Biochemist: The target is an anti-sigma factor antagonist from Methylococcales, possibly just one domain of it: MGNAYESKRKQKETKMKFDERQEQKTIVIRPLEKRLDSYVAEELKVHMKNIVRNGHLHIVLDLSDVEFVDSSGLGAIIATLTALRPQGRLMVCGVSDNVLALFRLTRMDRLIPVMGDTDEALRAMSSE

The starting binder is a nanobody: EVQLVESGGGLVQAGGSLRLSCVASGINVGDHLLAWYRQPPGNERDWVATIFLIFIDYADSVKGRFTVSRDNAKNTLYLQMNSLEPEDTATYYCWDYEHNIWGQGTLVTVSS

Predicted complex (target, then binder):
């Protein structure tokens, strides 16, 4: 039985999966991971930075599939804010009760608007 | 009224160290997302480091050499720069994410 599960978690070849779509000037990014933790946080950070480098300045991060976030996952989200600089906006949506409680405990909700779903987030992006 | 004032820049030889300060007013450095940027001569501003609560991140080019910290009692953000290289020559700015406010900058020149 070995350490097969540990080996899988250490392999960088396993890429995070995302569902992405463009809505006018906003890109909606949905990680298809249940956990945003130390095993995926660097890949998430790189992915989001590439989106910003490609000229996307309005991003909705849809966390509907995410059930758990740790400090590494939060760090990746904060890195996205820094990459957007003054020109861009980040909103999150679809946040579970457990993740929302973490956002409030860590004061992430002060930095990033938390919306109920993608439609609400897209409307907020448009009205700005 | 949010204001950020950088200081501590100067001329230093390669391999040397320097500590920059950013004194804030109108915000508390302990609970705002703050960052250091630098603008090399004739270039755009480049991100250096970010601090928010317990979260700290650095650009790859400065990891292991630069350390960001803050002193809440003095409402001051610091950038400790060690093992300086000529490519670190730039005007260094602090930035408050929430208000999109920059300081005036402090010039760091690293000579060979």
């Amino acid at each position: 039985m070995g350490n097969a599960y540990e080996s899988k978690r250490k392999q960088k070849e396993t890429k995070m999966k995302f569902d992405e779509r463009q809505e006018q000037k906003t890109i909606v990014i949905r990680p298809l991971e249940k956990r945003l933790d130390s095993y995926v946080a660097e890949e998430l950070k790189v992915h989001m930075k590439n989106i910003v480098r490609n000229g996307h300045l309005h991003i909705v991060l849809d966390l509907s599939d995410v059930e758990f976030v740790d400090s590494s996952g939060l760090g990746a989200i904060i890195a996205t804010l820094t990459a957007l600089r003054p020109q861009g906006r980040l909103m999150v949506c679809g946040v579970s009760d457990n993740v929302l409680a973490l956002f409030r405990l860590t004061r992430m909700d002060r930095l990033i608007p938390v919306m109920g779903d993608t439609d609400e987030a897209l409307r907020a992006m448009s009205s700005e | 009224e949010v204001q950020l004032v950088e200081s501590g820049g100067g001329l230093v030889q390669a391999g040397g160290s320097l500590r920059l300060s950013c004194v804030a007013s109108g915000i508390n450095v302990g609970d705002h997302l703050l960052a250091w940027y630098r603008q090399p001569p004739g270039n755009e501003r480049d991100w250096v480091a970010t601090i928010f609560l317990i979260f700290i991140d650095y650009a790859d080019s400065v990891k292991g050499r630069f350390t960001v910290s803050r002193d809440n009692a003095k409402n001051t953000l610091y950038l400790q720069m060690n093992s300086l290289e000529p490519e670190d020559t730039a005007t260094y700015y602090c930035w408050d994410y929430e208000h999109n406010i920059w300081g005036q900058g402090t010039l760091v020149t690293v000579s060979s």

How does it sit on the target?

Structural biologist: Every structure and binding outcome here is computed rather than measured. Numbering runs sequentially along each chain, not by an antibody scheme.

The nanobody covers a mostly helical patch. Its Leu33 in CDR1, Phe52 and Phe55 in CDR2, and Tyr97 in CDR3 share a hydrophobic surface formed by target Leu74, Ile78, Leu81 and Leu111. Binder Tyr37, Trp47 and Thr50 meet target Thr82, and binder Trp95 rests against target Arg85. Salt bridges join binder Asp31 to target Arg107 and binder Asp57 to target Lys45.

Biochemist: Would Asp31Thr disrupt binding to the target?

Structural biologist: Yes, binding is predicted to suffer. Threonine lacks the negative charge that pairs this CDR1 position with target Arg107, which may explain the loss, though the design has no reliable pose to inspect. The start remains the running best.

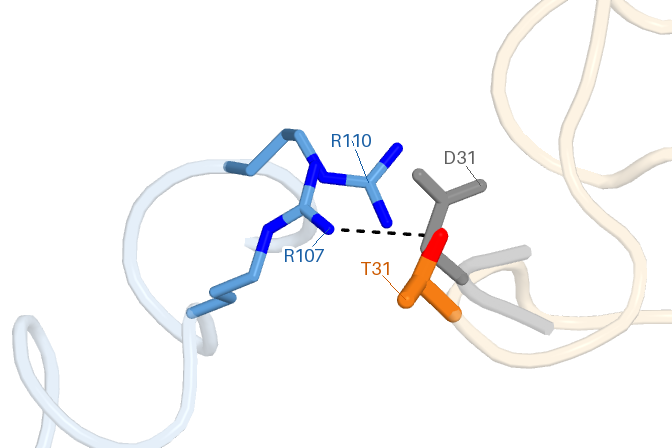
Asp31Thr near target Arg107 and Arg110, with the old side chain gray, the new one orange and target residues blue. Dashes in these pictures mark polar contacts in a single prediction; the discussion ignores those that don't recur across predictions.

Biochemist: Say whether Asp31Glu with Thr50Met hurts or helps binding.

Structural biologist: It hurts, by prediction, and the binder's placement becomes uncertain. Glutamate keeps the charge that suits target Arg107 but carries it farther out. Methionine, in CDR2, is bulkier than threonine and lacks the hydroxyl that hydrogen-bonds to target Thr82. Either edit could be responsible.

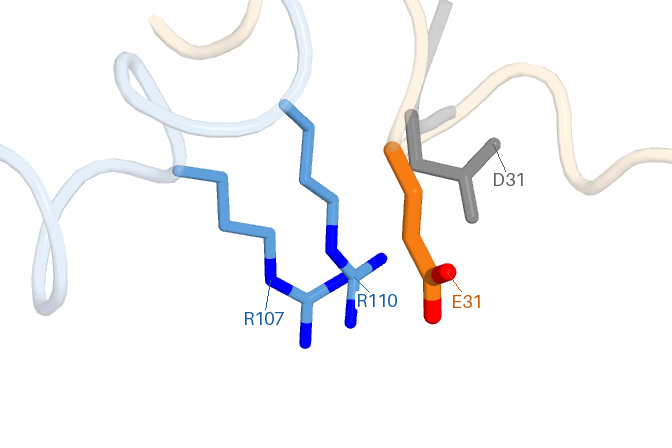
Asp31Glu beside target Arg107 and Arg110.

Biochemist: Where does the design with Val29Ile and Tyr97Leu land relative to the running best?

Structural biologist: Below it in predicted binding, with no dependable pose. Val29 in CDR1 has no steady contact with the target, whereas binder Tyr97 lies against target Leu81 and Leu111. Losing that broad ring seems the likelier cause, but the edits aren't separated.

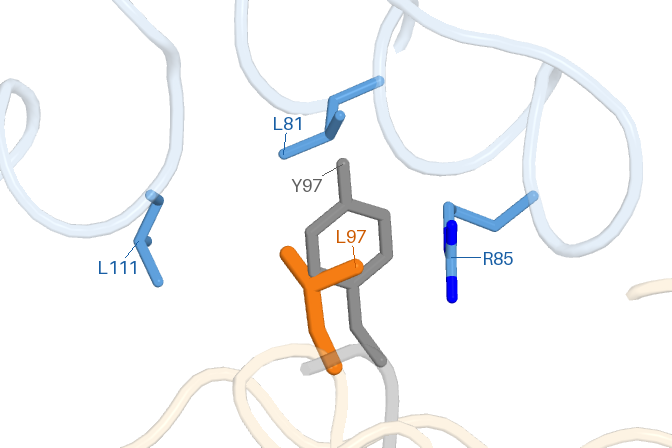
Tyr97Leu with target Leu81, Arg85 and Leu111.

Biochemist: Will Asn100His let the binder engage the target more strongly?

Structural biologist: No, less strongly, according to the prediction. Asn100 in CDR3 only grazes target Pro86, in a loop, and the histidine design can't be placed with confidence. So faint a contact doesn't explain the decline.

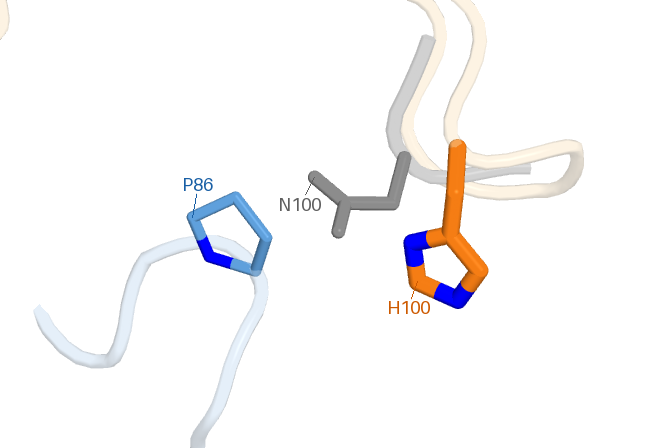
Asn100His next to target Pro86.

Biochemist: Would Asn100Trp disrupt binding?

Structural biologist: Yes, it is expected to. A large aromatic group replaces the small amide near target Pro86, and again the pose is unresolved. Rings may be awkward at this edge of the interface, but that is only an inference.

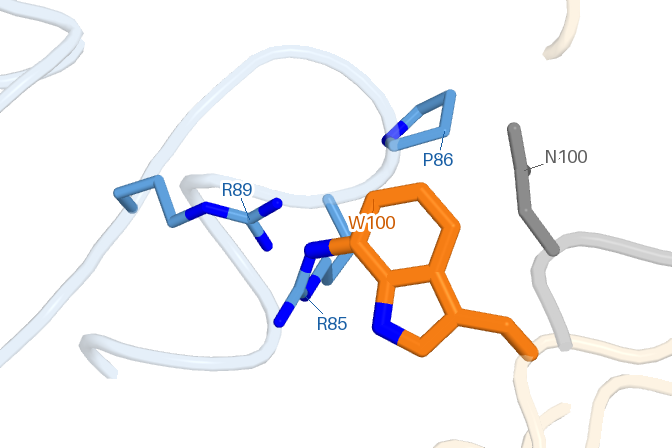
Asn100Trp with target Arg85, Pro86 and Arg89.

Biochemist: Does Phe52Val with Tyr97Phe hurt or help?

Structural biologist: It hurts predicted binding badly, leaving no trustworthy pose. Valine offers much less surface than the CDR2 ring that covers target Ile78 and Leu111. Phenylalanine keeps the ring at binder position 97 but drops its hydroxyl. The damage can't be assigned to either edit alone.

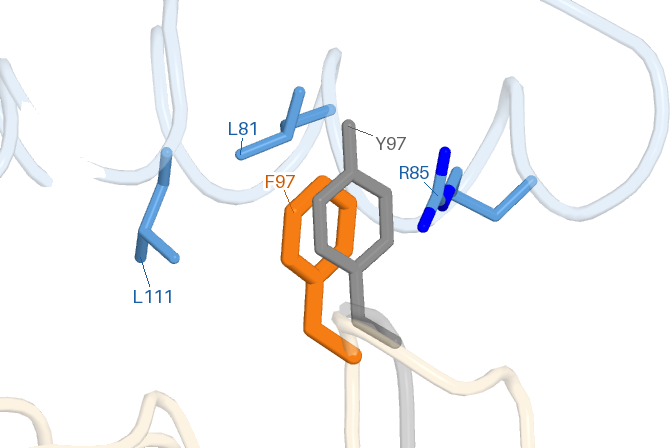
Tyr97Phe among target Leu81, Arg85 and Leu111.

Biochemist: Where does Trp95Glu with Asn100Ile land?

Structural biologist: Above the start in predicted binding, so both CDR3 edits enter the running best. Tryptophan lies against target Arg85, while glutamate only brushes it, yet its negative charge plausibly suits that positive neighbor. Isoleucine gives up the faint touch on target Pro86 and finds no steady partner. This design alone doesn't tell us which edit matters.

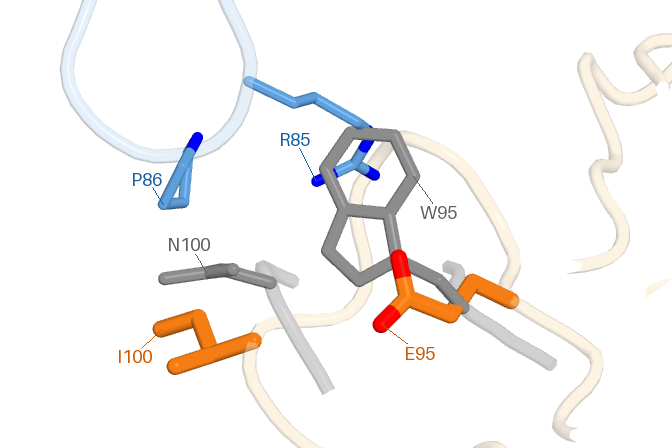
Trp95Glu and Asn100Ile near target Arg85 and Pro86.

Biochemist: Will Phe55Leu let the binder engage more strongly?

Structural biologist: No, about as strongly, as modelled. In the running best, this CDR2 phenylalanine contacts target Ser71, Leu74, Gly75 and Ile78. Leucine keeps all but Ile78, suggesting that this helical surface doesn't require an aromatic partner. The edit isn't carried forward.

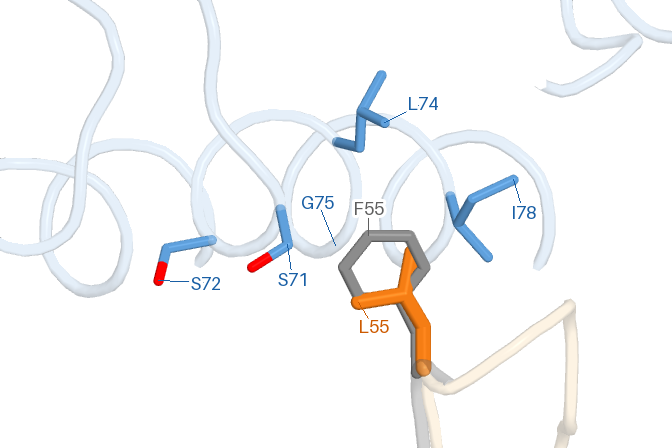
Phe55Leu alongside target Ser71, Leu74, Gly75 and Ile78.

Biochemist: Would Leu53Ile disrupt binding?

Structural biologist: No, predicted binding looks undisturbed. Leucine in CDR2 sits against target Thr106, and its isomer isoleucine only just reaches it. That contact apparently tolerates some loosening. The running best keeps its leucine.

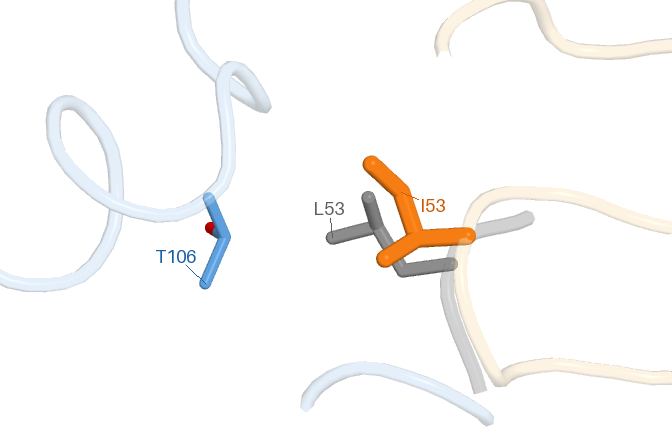
Leu53Ile beside target Thr106.

Biochemist: Say whether Glu95Trp hurts or helps.

Structural biologist: It hurts greatly in the prediction. Restoring tryptophan removes the acid near target Arg85, and no convincing pose remains. Because binder Ile100 stays, this isolates position 95: in this background glutamate is strongly favored, probably for its charge, though its smaller size may count too.

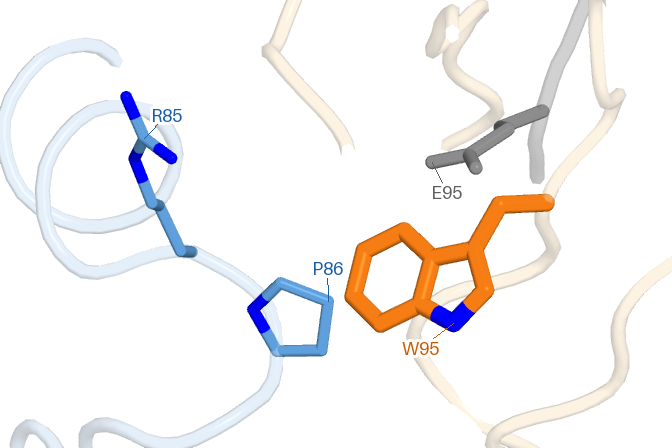
Glu95Trp with target Arg85 and Pro86.

Biochemist: Where does Phe55Pro with Tyr97Glu land relative to the running best?

Structural biologist: Far below it, as computed, and without a settled pose. Proline removes the ring lying along the target helix from Ser71 to Ile78 and constrains the CDR2 backbone. Glutamate puts a charge where tyrosine meets target Leu81, Arg85 and Leu111, and the leucines may suit it poorly despite the nearby arginine. Both edits could contribute.

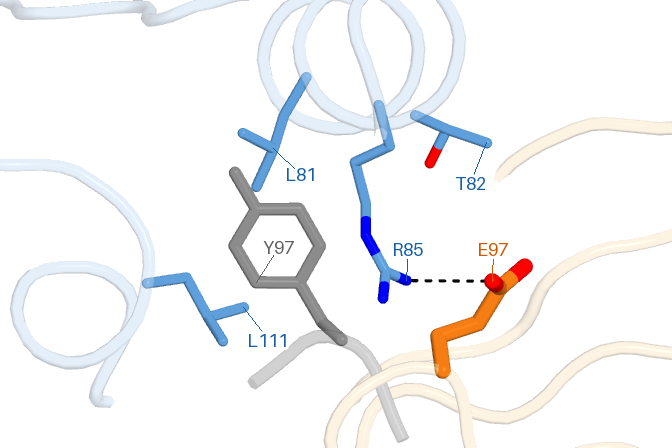
Tyr97Glu with target Leu81, Thr82, Arg85 and Leu111.

Biochemist: Will Leu33Phe with Thr50Ile make the binder engage more strongly?

Structural biologist: No, the prediction is less strongly. Binder Phe33 keeps leucine's contacts with target Ile78 and Leu111 and adds Arg107 and Met108. Binder Ile50, like threonine, skims target Ile78 and Thr82.

Elsewhere, binder Phe52 gains target Thr106, binder Ile54 gains target Ser71, and binder Tyr97 hydrogen-bonds to target Thr82. But Phe52 leaves target Leu111, and binder Asp31 loses both its salt bridge to target Arg107 and a backbone hydrogen bond with target Arg110. The added bulk may displace more useful contacts than it creates.

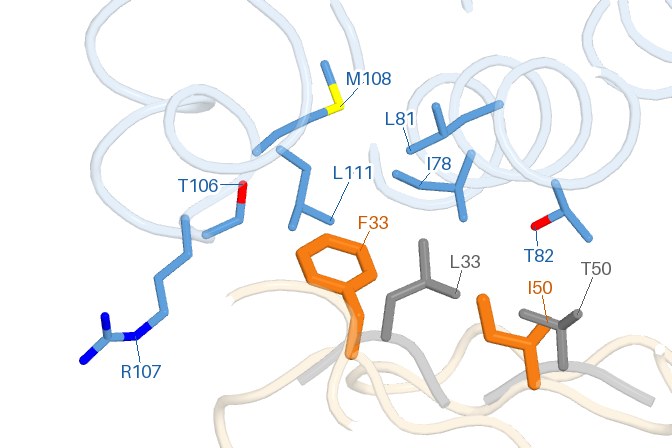
Leu33Phe and Thr50Ile with target Ile78, Thr82, Arg107, Met108 and Leu111.

Biochemist: Would Ile54Val with Phe55Ile disrupt binding?

Structural biologist: No, it enhances predicted binding, and both CDR2 edits join the running best. Valine loses isoleucine's light touch on target Ser71. Binder Ile55 holds target Ser71, Leu74 and Gly75 but lets go of Ile78, and the backbone hydrogen bond between binder Asp31 and target Arg110 disappears. These losses don't explain the gain; perhaps smaller side chains let the loop settle more comfortably.

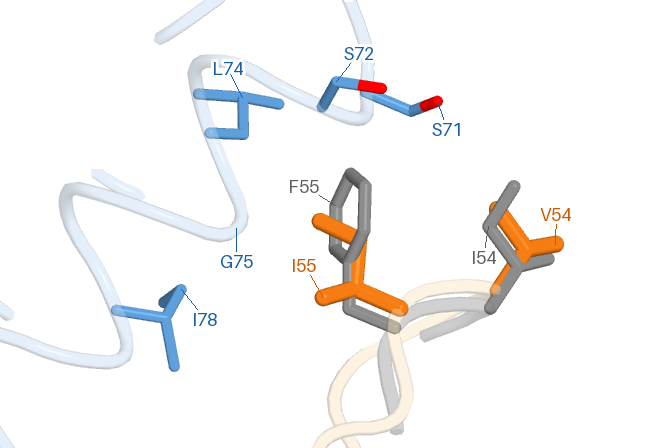
Phe55Ile and Ile54Val alongside target Ser71, Leu74, Gly75 and Ile78.

Biochemist: Does Leu33Ile hurt or help?

Structural biologist: It hurts, and the predicted loss is large. Isoleucine still meets target Ile78 and Leu111. However, binder Trp47 loses target Thr82 and binder Phe52 loses target Leu111. A new backbone hydrogen bond between binder Tyr97 and target Arg85, and contact between binder Glu98 and target Leu111, evidently don't compensate. Branching closer to the backbone may shift how the neighboring rings sit.

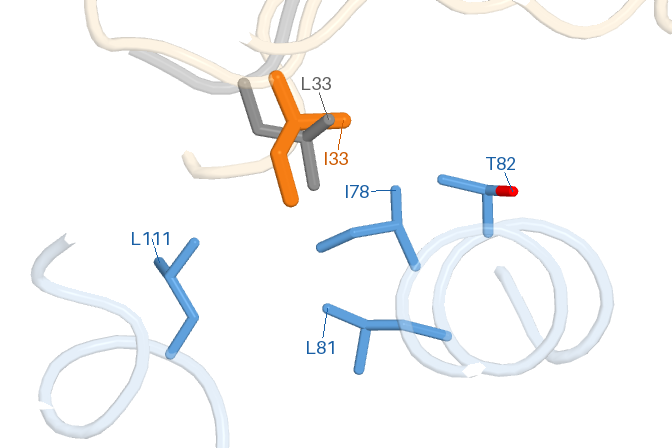
Leu33Ile among target Ile78, Leu81, Thr82 and Leu111.

Biochemist: Where does Glu95Asp land?

Structural biologist: Far above the running best in predicted binding, so it takes over. By now binder Glu95 both lies against target Arg85 and forms a salt bridge with it. Aspartate keeps the bridge with a shorter side chain. Meanwhile, binder Tyr97 gains a hydrogen bond to target Thr82, binder Phe52 trades target Leu111 for Thr106, and binder Ile55 trades target Gly75 for Ile78. The shorter link may let the whole face seat better.

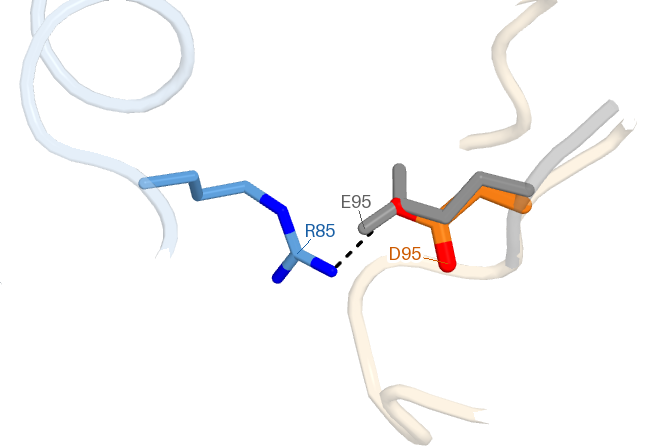
Glu95Asp beside target Arg85.

Biochemist: Will Leu53Met with Asp57Glu let the binder engage more strongly?

Structural biologist: No, much less strongly, as modelled. Both edits are in CDR2. Methionine makes only glancing contact with target Thr106, where leucine sits snugly, and glutamate preserves the salt bridge to target Lys45. Farther away, binder Asp31 loses its bridge to target Arg107. The longer side chains may nudge the binder out of position, but their separate effects are unknown.

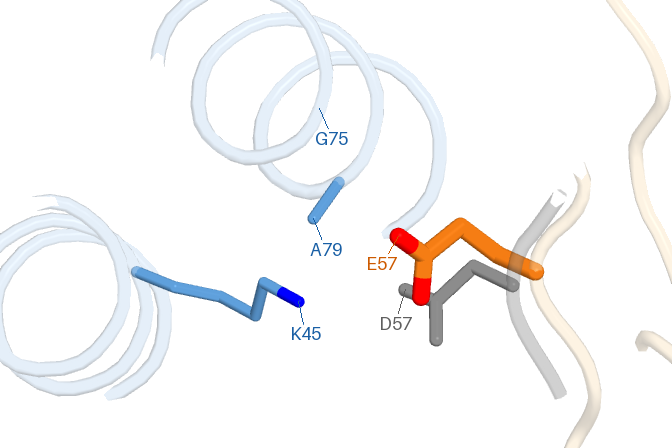
Asp57Glu with target Lys45, Gly75 and Ala79.

Biochemist: Would Asp57Asn with Tyr97Asn disrupt binding?

Structural biologist: Yes, severely, by prediction, and no reliable pose emerges. Neutral asparagine can't form the salt bridge to target Lys45. Binder Tyr97 now contacts target Leu81, Thr82, Arg85 and Leu111, with a hydrogen bond to Thr82 and a backbone one to Arg85. Asparagine is probably too small and polar to cover that surface. Either loss could be costly.

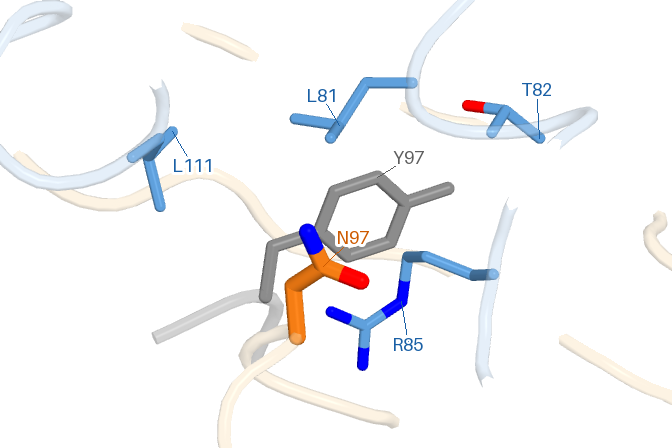
Tyr97Asn laid onto the earlier design's pose, with target Leu81, Thr82, Arg85 and Leu111.

Biochemist: Say whether Thr50Ser hurts or helps.

Structural biologist: It hurts predicted binding. This CDR2 threonine lightly touches target Ile78 and Thr82, while serine keeps only the touch on Thr82. Both have a hydroxyl, so threonine's methyl group may fill a little space near Ile78 or steady the binder's local shape.

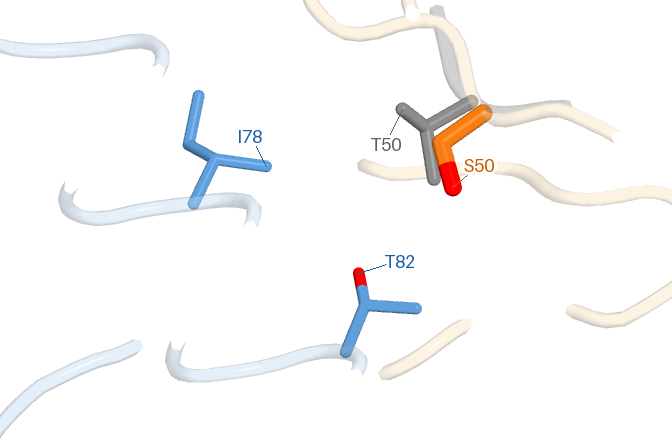
Thr50Ser near target Ile78 and Thr82.

Biochemist: Which design comes out best overall?

Structural biologist: The one produced by Glu95Asp: EVQLVESGGGLVQAGGSLRLSCVASGINVGDHLLAWYRQPPGNERDWVATIFLVIIDYADSVKGRFTVSRDNAKNTLYLQMNSLEPEDTATYYCDDYEHIIWGQGTLVTVSS

Relative to the start, it carries Ile54Val, Phe55Ile, Trp95Asp and Asn100Ile. Its predicted binding is far better and its interface is confidently modelled, though whether it really binds is unknown.

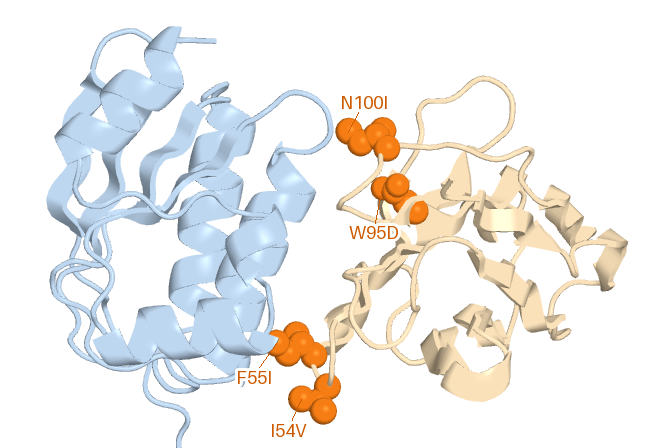
The whole final complex, with the target pale blue, the binder pale orange and side chains that differ from the start as orange spheres.

Biochemist: So what does this target want from a binder?

Structural biologist: The predictions favor a closely fitted hydrophobic center bordered by acids. Binder Asp31, Asp57, Asp95 and Glu98 pair with target Arg107, Lys45, Arg85 and Arg110, respectively. The clearest preference is at binder position 95, where aspartate beats glutamate and glutamate beats tryptophan.

In the center, they favor binder Leu33 against target Ile78 and Leu111, and threonine over serine at binder position 50. Binder Trp47 covers target Thr82, binder Phe52 spans target Ile78, Thr106 and Met108, and binder Tyr97 combines broad packing with hydrogen bonds. Every design replacing Phe52 or Tyr97 fares worse, although each includes another edit. Binder position 55 accepts a medium-sized aliphatic side chain, and position 53 takes leucine or isoleucine.

On the binder, the predictions discourage removing the acids, putting histidine or tryptophan at position 100, and assuming that a similar side chain is a safe substitute. A shifted branch at position 33 or a single methylene at position 95 makes a large difference to expected binding.